# Shaping an antibody against a glyoxalase-related protein

A surface that mixes charged and greasy side chains poses a double problem: a binder must cover the nonpolar parts while replacing the water it strips from the charges. Our target, a glyoxalase-related domain-containing protein from Alphaproteobacteria, presents such a surface across its strands and loops.

Target: MMSTRLSLDTLKKQAKILRQNMADINQPISHSQSLEILAKQKGFKDWNTLHAHIGNQPTPSFEVGQRVSGTYLGQKFTGKLLNVSSIVNTKRYGISVKFDEPVDVITFKSMSNWRTQVKLIVDEDGKTKEKTSNGLPHMLIAPA

Starting antibody Fv: VH: EVQLVESGGGLIQPGGSLRLSCVVSGFSVSESLMSWIRQAPGKGLEWVSVISKNGNTHYADSVKGRFTISRDSSQNTLYLQMNSLRAEDTAVYYCARLFGEGPAWGQGTLVTVSS VL: DIQMTQSPSPLSASVGDRVTITCQASQDVRDDLNWYQQKPGKAPKLLIHDADELYAGVPSRFSGSGSGTDFTFTISSLQPEDIATYYCQQLYDPPYTFGGGTKVEIK

The predicted pose of the binder on its target:
Amino acid sequence: MMSTRLSLDTLKKQAKILRQNMADINQPISHSQSLEILAKQKGFKDWNTLHAHIGNQPTPSFEVGQRVSGTYLGQKFTGKLLNVSSIVNTKRYGISVKFDEPVDVITFKSMSNWRTQVKLIVDEDGKTKEKTSNGLPHMLIAPA
Amino acid sequence: EVQLVESGGGLIQPGGSLRLSCVVSGFSVSESLMSWIRQAPGKGLEWVSVISKNGNTHYADSVKGRFTISRDSSQNTLYLQMNSLRAEDTAVYYCARLFGEGPAWGQGTLVTVSS
Amino acid sequence: DIQMTQSPSPLSASVGDRVTITCQASQDVRDDLNWYQQKPGKAPKLLIHDADELYAGVPSRFSGSGSGTDFTFTISSLQPEDIATYYCQQLYDPPYTFGGGTKVEIK
């Protein structure tokens, strides 16, 4: 499920942030404790249950005509998939997205550029590898 | 239930100014791309201007520097400020939503620029 | 700016005829093209969006085809109520330009 799919890498990143925040208030916690806290915050009994869930999540699918939503270069969008191709021997997908309304992307020089559709490569979590200078994916896409 | 109502048209001399209003109901003016389109008597449709959700704007070359599109979210109203009016600006002016959940057009308001 | 060249203009046809109107864009607009019907004194009415998708409630005798630069609008069997002016509009890149229009008349 693209919009609700949990990622081990994302959870580990969140756990690191949680440990840093707790250390900043002089209440340090272990890596194990941070994982257990995150599991409970995500609605799971414990870390082992969440970790098993990650492994049991259905493989995401991308289909032509599928309704989608997300962000592109920081702008919210809705739209549909025009083209989908899997990249052989990877867990990545080439997609083309037709936006329901043009997305007004802001370039590096504050130049506006209005896009009606884009072509990108996303992983199975619906994220591009490419990131903005702020570290956000160029696109994050999920089922509408 | 979607309704767009233009007002503010009338007779004005060349060089004058006029502000058109478009009161919107059934959707938020700030959550859609909003356009002005005009049609000179007996002529075709001409796109005039658009404002994005972010407030960024585009204009037809024929009106650049003279017309300003804007909106007021609290009154759910779209505006077109028209300055330095010329005879060739004489037209029926429509406000429209051209994208999204279906097109919506107002009935138009007539602007006549004449000596 | 993307120029939209529409033909024929005008067009005369008989009730029951197949009517074909074309629209050519000066550059690739993908499928970001709408067809409108306009009757005198009225705002335009959307018939076809995204080049070939019939808008809800529009009679099936209306259709559209094409992509890129060459687009076709068809009325399969002209009816008396189809007397109007028809416009294409590209929605790919602002300014969102219209074709010059095709006035359809009954012989």

Numbering runs sequentially along each chain. Every structure, gain and loss here is computed, not measured.

## 1. Heavy-chain 32, light-chain 30

The first mutant changes heavy-chain serine 32 to lysine and light-chain arginine 30 to lysine. The starting design has no reliable pose, so the old contacts are unknown. In a word, the prediction is: better. Lys32 grazes target Glu101, and Lys30 rests against target Gln117. Neither can take sole credit, and both carry forward.

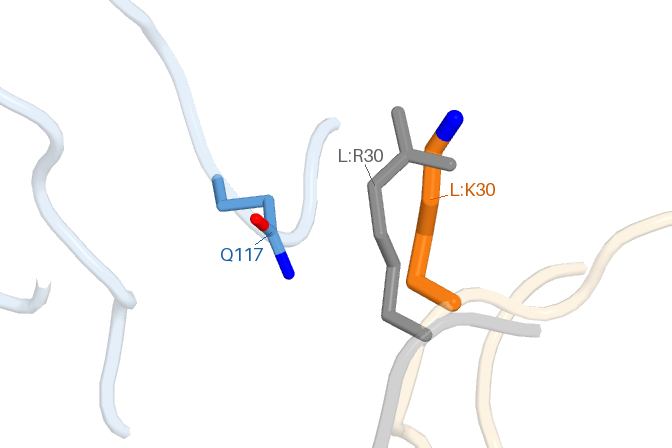
Light-chain arginine 30 to lysine beside target Gln117, with the old side chain gray, the new orange and the target blue. These views use one predicted model apiece and draw its polar contacts as dashes; the text goes by what most predictions agree on, which may be fewer bonds.

## 2. Heavy-chain 99

Heavy-chain phenylalanine 99, lying against target Glu101 and Pro102, changes to isoleucine. The predicted effect on binding is strongly unfavorable. No convincing pose remains, perhaps because a branched side chain cannot replace a broad, flat ring.

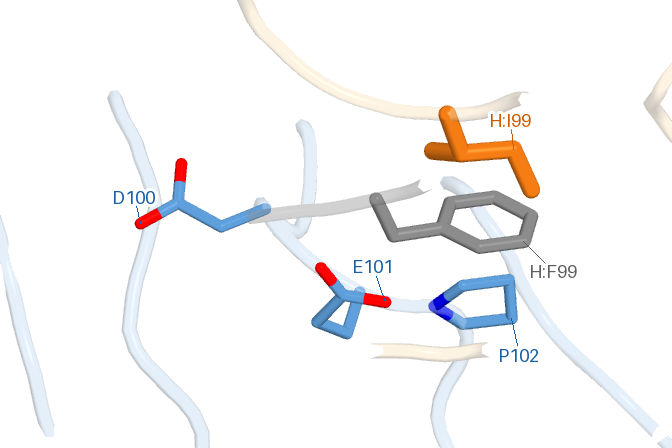
Heavy-chain phenylalanine 99 to isoleucine, with target Asp100, Glu101 and Pro102.

## 3. Heavy-chain 33 and 99, light-chain 32

Heavy-chain leucine 33 changes to isoleucine, heavy-chain phenylalanine 99 to aspartate, and light-chain aspartate 32 to tyrosine. Both heavy-chain residues cover target Glu101 and Pro102, Leu33 also reaches target Trp114, and Asp32 binds target Lys98 and Thr116. Given these changes, the antibody is expected to bind far worse. It has no dependable pose; acid beside acid and a lost salt bridge are both plausible causes.

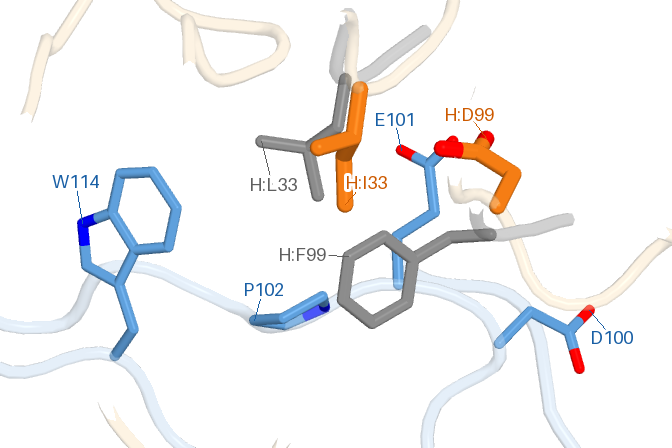
Heavy-chain leucine 33 to isoleucine and phenylalanine 99 to aspartate, overlaid on the earlier pose near target Glu101, Pro102 and Trp114.

## 4. Light-chain 31, 32 and 50

Light-chain aspartate 31 changes to glutamate, aspartate 32 to leucine, and aspartate 50 to methionine. All three aspartates form salt bridges with target Lys98. This mutant is predicted to bind much more weakly than the running best. Its placement becomes uncertain, probably because nonpolar side chains cannot satisfy the lysine's charge.

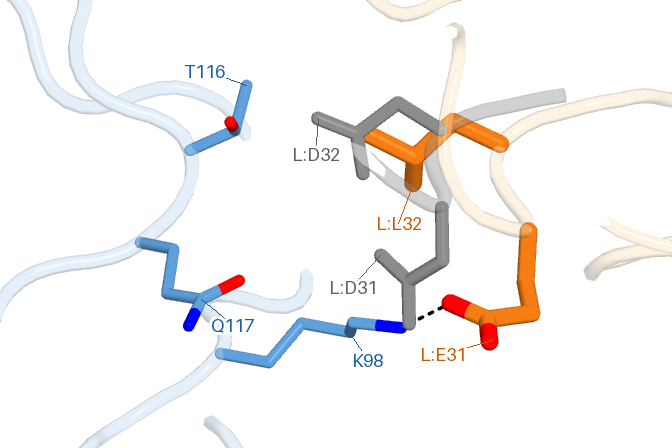
Light-chain aspartate 31 to glutamate and aspartate 32 to leucine, with target Lys98, Thr116 and Gln117.

## 5. Heavy-chain 53, 99 and 100

Heavy-chain lysine 53 changes to histidine, phenylalanine 99 to lysine, and glycine 100 to tyrosine. Phe99 packs against the target, while Lys53 brushes target Lys76 and Glu101, and Gly100 brushes target Asp100 and Glu101. For predicted binding, the combination is severely detrimental. No clear pose emerges. Losing Phe99 may suffice, though tyrosine could also crowd the glycine's space.

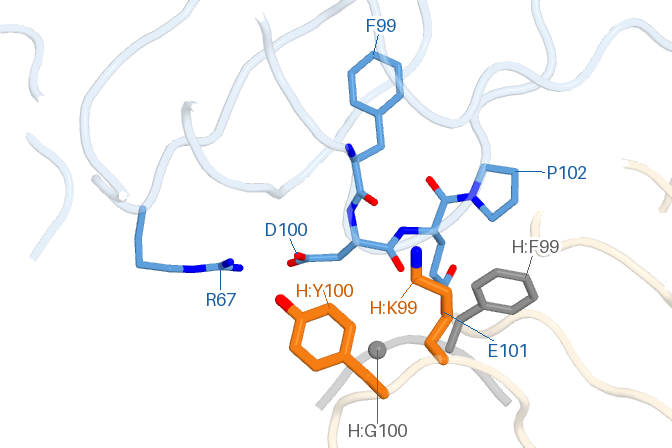
Heavy-chain phenylalanine 99 to lysine and glycine 100 to tyrosine, overlaid on the earlier pose near target Arg67, Asp100, Glu101 and Pro102.

## 6. Heavy-chain 33, 53 and 58

Heavy-chain leucine 33 changes to tyrosine, lysine 53 to arginine, and histidine 58 to lysine. Leu33 and His58 lean on target Trp114; Lys53 only skims the target. The computed verdict is: better.

Tyr33 keeps leucine's packing partners and hydrogen-bonds to the backbone of target Pro102, although the backbone bond to Glu101 disappears. Arg53 forms a salt bridge with target Glu101 and bonds to the backbone of target Lys76. Lys58 still meets Trp114. The added polar contacts probably help, and all three changes stay.

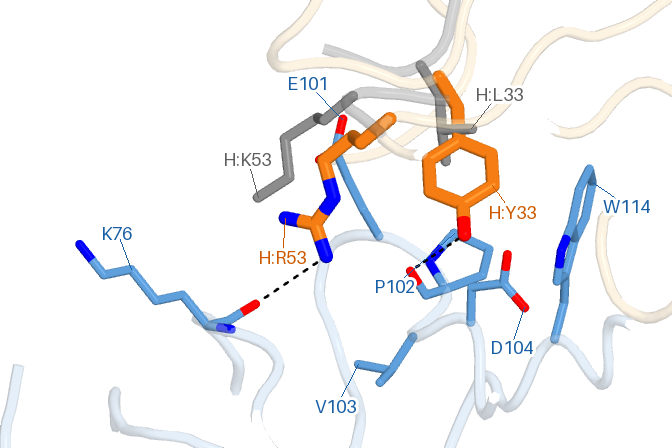
Heavy-chain leucine 33 to tyrosine and lysine 53 to arginine, with target Lys76, Glu101, Pro102 and Trp114.

## 7. Heavy-chain 99

Heavy-chain phenylalanine 99, still against target Glu101 and Pro102, changes to leucine. The modelled effect is unfavorable. Leucine reaches Pro102 but no longer Glu101, suggesting that greasiness alone is insufficient and the ring's shape matters.

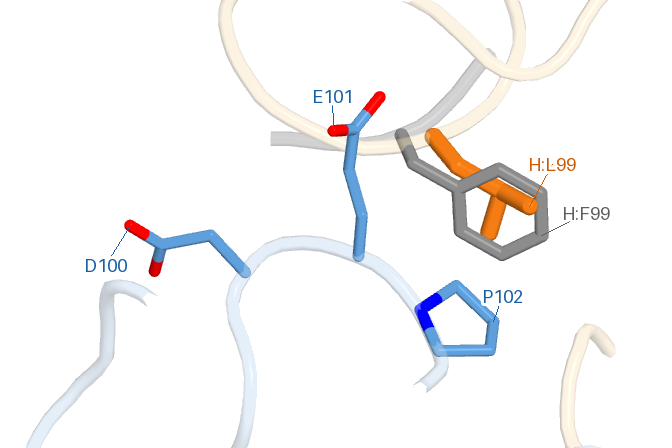
Heavy-chain phenylalanine 99 to leucine, with target Asp100, Glu101 and Pro102.

## 8. Light-chain 96

Light-chain tyrosine 96, in faint contact with target Pro102 and Trp114, changes to histidine. With this change, the antibody is predicted to bind worse. Yet His96 settles against Trp114, and heavy-chain Lys32 gains a salt bridge to target Glu101. The contacts do not explain the decline, and tyrosine stays.

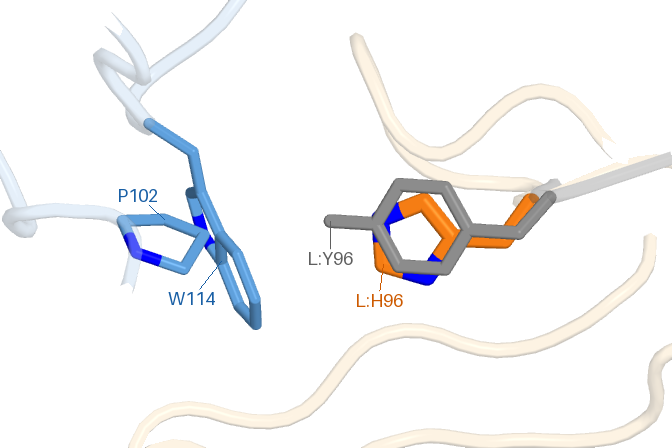
Light-chain tyrosine 96 to histidine, with target Pro102 and Trp114.

## 9. Heavy-chain 32, light-chain 50 and 94

Heavy-chain lysine 32 changes to leucine, light-chain aspartate 50 to glutamate, and light-chain proline 94 to glycine. The old residues respectively graze target Glu101, pair with Lys98 and pack against Trp114. Computed binding is far weaker than for the running best. The pose is unresolved. Glycine may uncover Trp114 and loosen the loop, but no single cause is established.

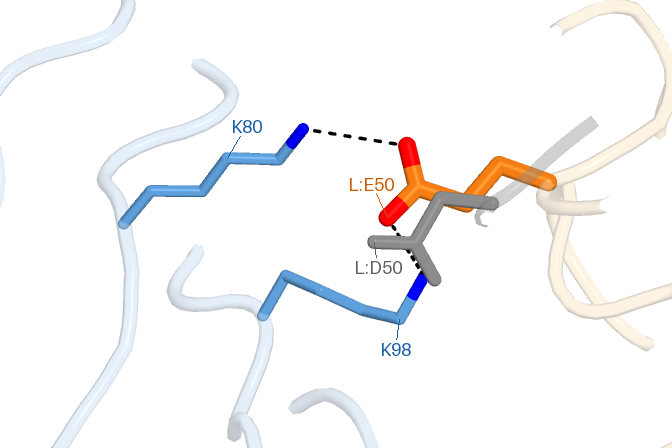
Light-chain aspartate 50 to glutamate, with target Lys80 and Lys98.

## 10. Heavy-chain 56

Heavy-chain asparagine 56, hydrogen-bonded to target Asp104, changes to lysine. As far as predicted binding goes, this is beneficial.

Lys56 forms a salt bridge with Asp104, bonds to the backbones of target Ile106, Phe108 and Met111, and lies along Lys109 and Ser112. The loop's carbonyl oxygens apparently offer a nest for a positive charge on a long tether. Heavy-chain Asn54 also switches its hydrogen bond from target Gln75 to Asp104, and heavy-chain Lys32 pairs with target Glu101. Lys56 carries forward.

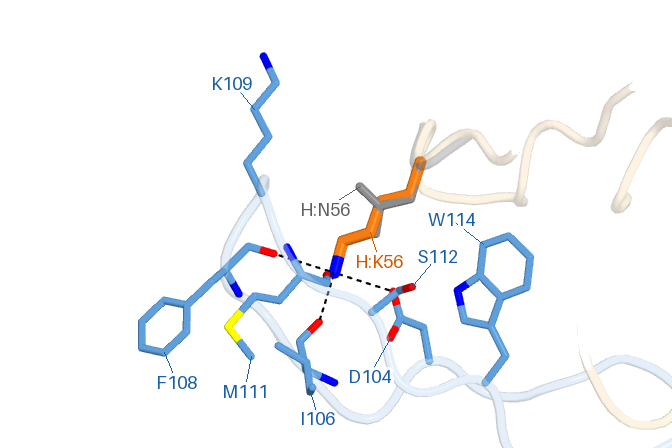
Heavy-chain asparagine 56 to lysine, with target Asp104, Ile106, Phe108 and Met111.

## 11. Heavy-chain 99, light-chain 96

Heavy-chain phenylalanine 99 changes to histidine and light-chain tyrosine 96 to leucine. Both rings border target Pro102, the tyrosine only lightly. In short, the prediction is: far worse. No trustworthy pose survives. Each position has already fared badly when changed alone, so both may contribute.

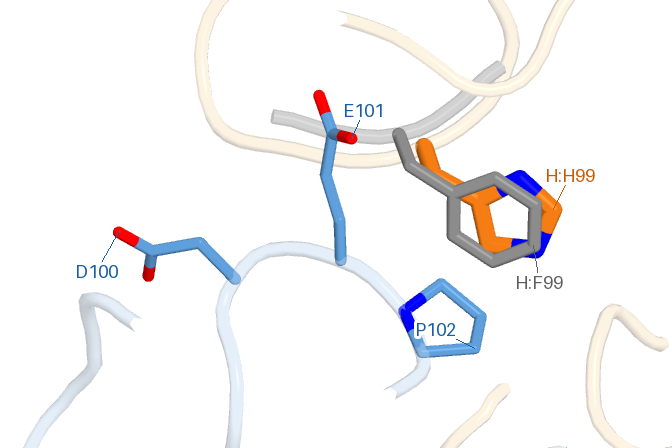
Heavy-chain phenylalanine 99 to histidine, overlaid on the earlier pose near target Asp100, Glu101 and Pro102.

## 12. Heavy-chain 33, 53 and 99

Heavy-chain tyrosine 33 changes to serine, arginine 53 to leucine, and phenylalanine 99 to isoleucine. All three contact target Glu101, and both rings cover Pro102. The calculated effect on binding is highly unfavorable. The antibody finds no settled position, plausibly because two rings and a charge partner vanish together.

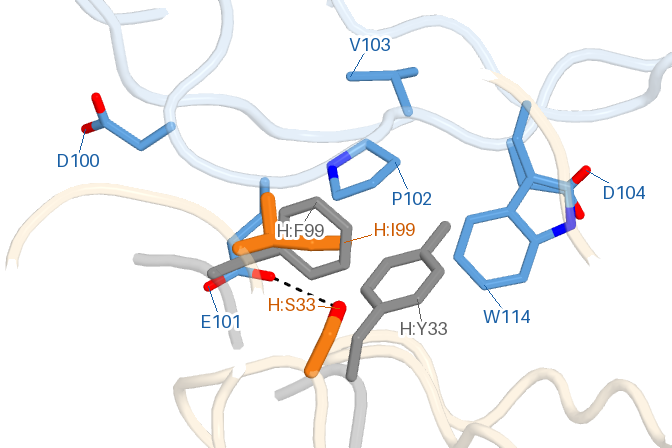
Heavy-chain tyrosine 33 to serine and phenylalanine 99 to isoleucine, with target Glu101, Pro102 and Trp114.

## 13. Heavy-chain 102, light-chain 50 and 92

Heavy-chain glycine 102 changes to arginine, light-chain aspartate 50 to asparagine, and light-chain tyrosine 92 to histidine. Gly102 has no lasting target contact, Asp50 pairs with target Lys98, and Tyr92 brushes target Thr116. So changed, the antibody is expected to bind better.

Asn50 holds Lys98 by a hydrogen bond, while Arg102 and His92 add no contacts. At target Glu101, heavy-chain Tyr33 regains a backbone bond, but heavy-chain Lys32 and Arg53 give up salt bridges and only pack. The gain has no obvious explanation in these contacts. All three changes stay.

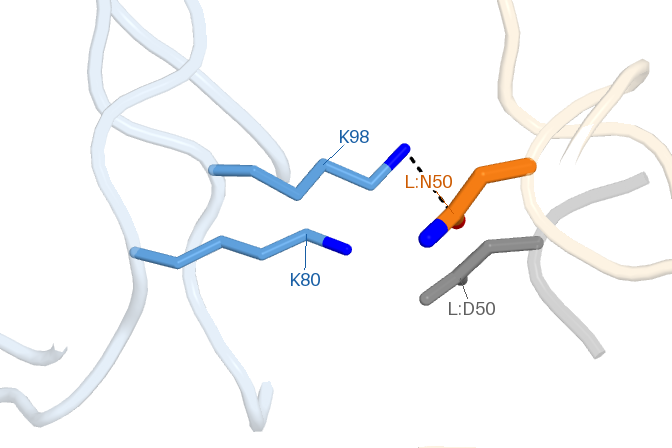
Light-chain aspartate 50 to asparagine, with target Lys80 and Lys98.

## 14. Heavy-chain 56

Heavy-chain lysine 56, nested between target Asp104 and the loop backbone, changes to tyrosine. This mutant is predicted to bind more weakly than the running best. Tyr56 only bonds to the backbone of target Thr107 and rests on Lys109, and heavy-chain Asn54 loses Asp104. Like asparagine, tyrosine lacks the charge this pocket seems to favor.

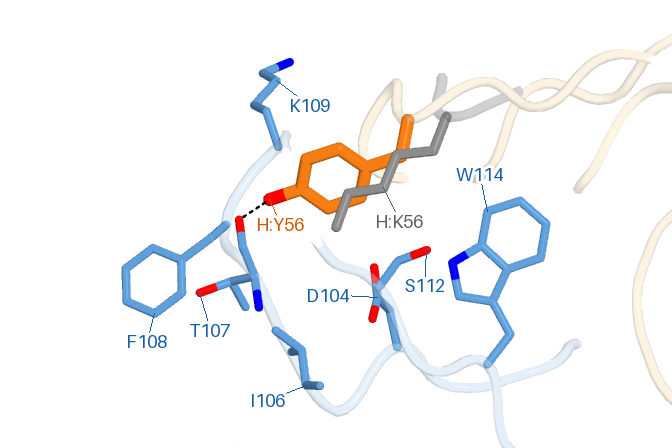
Heavy-chain lysine 56 to tyrosine, with target Asp104, Thr107 and Lys109.

## 15. Heavy-chain 32, light-chain 52

Heavy-chain lysine 32, resting on target Glu101, changes to tyrosine, and light-chain aspartate 52, without a steady target contact, changes to threonine. For modelled binding, the pair is beneficial. Tyr32 also rests on Glu101, and Thr52 makes no steady contact, so the reason is unclear. Both are kept.

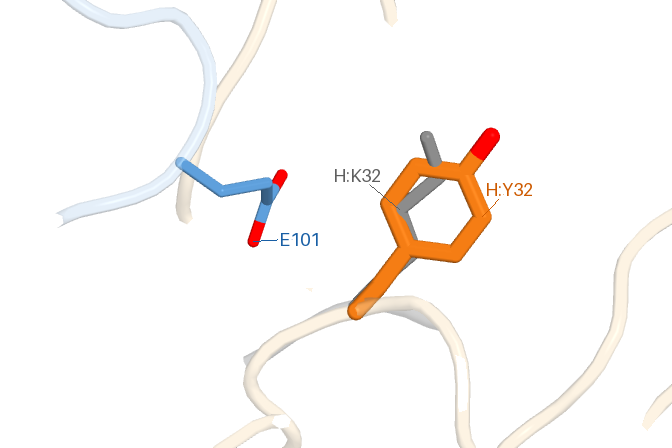
Heavy-chain lysine 32 to tyrosine, with target Glu101.

## What this target wants

Mutant 15 is the best overall, with a confidently modelled interface and far better predicted binding than the start.

Final design: VH: EVQLVESGGGLIQPGGSLRLSCVVSGFSVSEYYMSWIRQAPGKGLEWVSVISRNGKTKYADSVKGRFTISRDSSQNTLYLQMNSLRAEDTAVYYCARLFGERPAWGQGTLVTVSS VL: DIQMTQSPSPLSASVGDRVTITCQASQDVKDDLNWYQQKPGKAPKLLIHNATELYAGVPSRFSGSGSGTDFTFTISSLQPEDIATYYCQQLHDPPYTFGGGTKVEIK

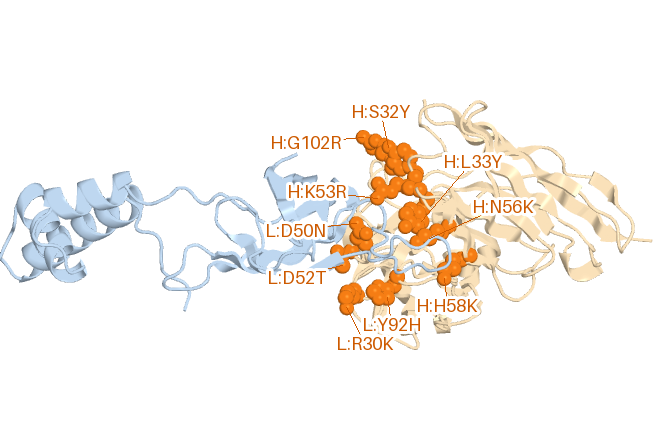
The final complex, with the target pale blue, the antibody pale orange and the changed side chains as orange spheres.

The predictions favor aromatic cover over target Glu101 and Pro102, above all from heavy-chain Phe99, joined by Tyr33 and Tyr32. They also favor a long, positive side chain at heavy-chain 56, reaching target Asp104 and the neighboring backbone. Target Trp114 is enclosed by heavy-chain Tyr33, Val50, Ser52 and Lys58 and light-chain Pro94.

Target Lys98 suits polar partners: light-chain Asp31 and Asp32, with neutral Asn50 alongside. Further salt bridges join heavy-chain Glu101 to target Arg67 and light-chain Glu53 to target Lys80, though neither is tested here.

The predictions argue against replacing heavy-chain Phe99 or Lys56, or light-chain Tyr96 despite its slight contact. Less certainly, since those changes come in groups, they discourage nonpolar side chains around target Lys98.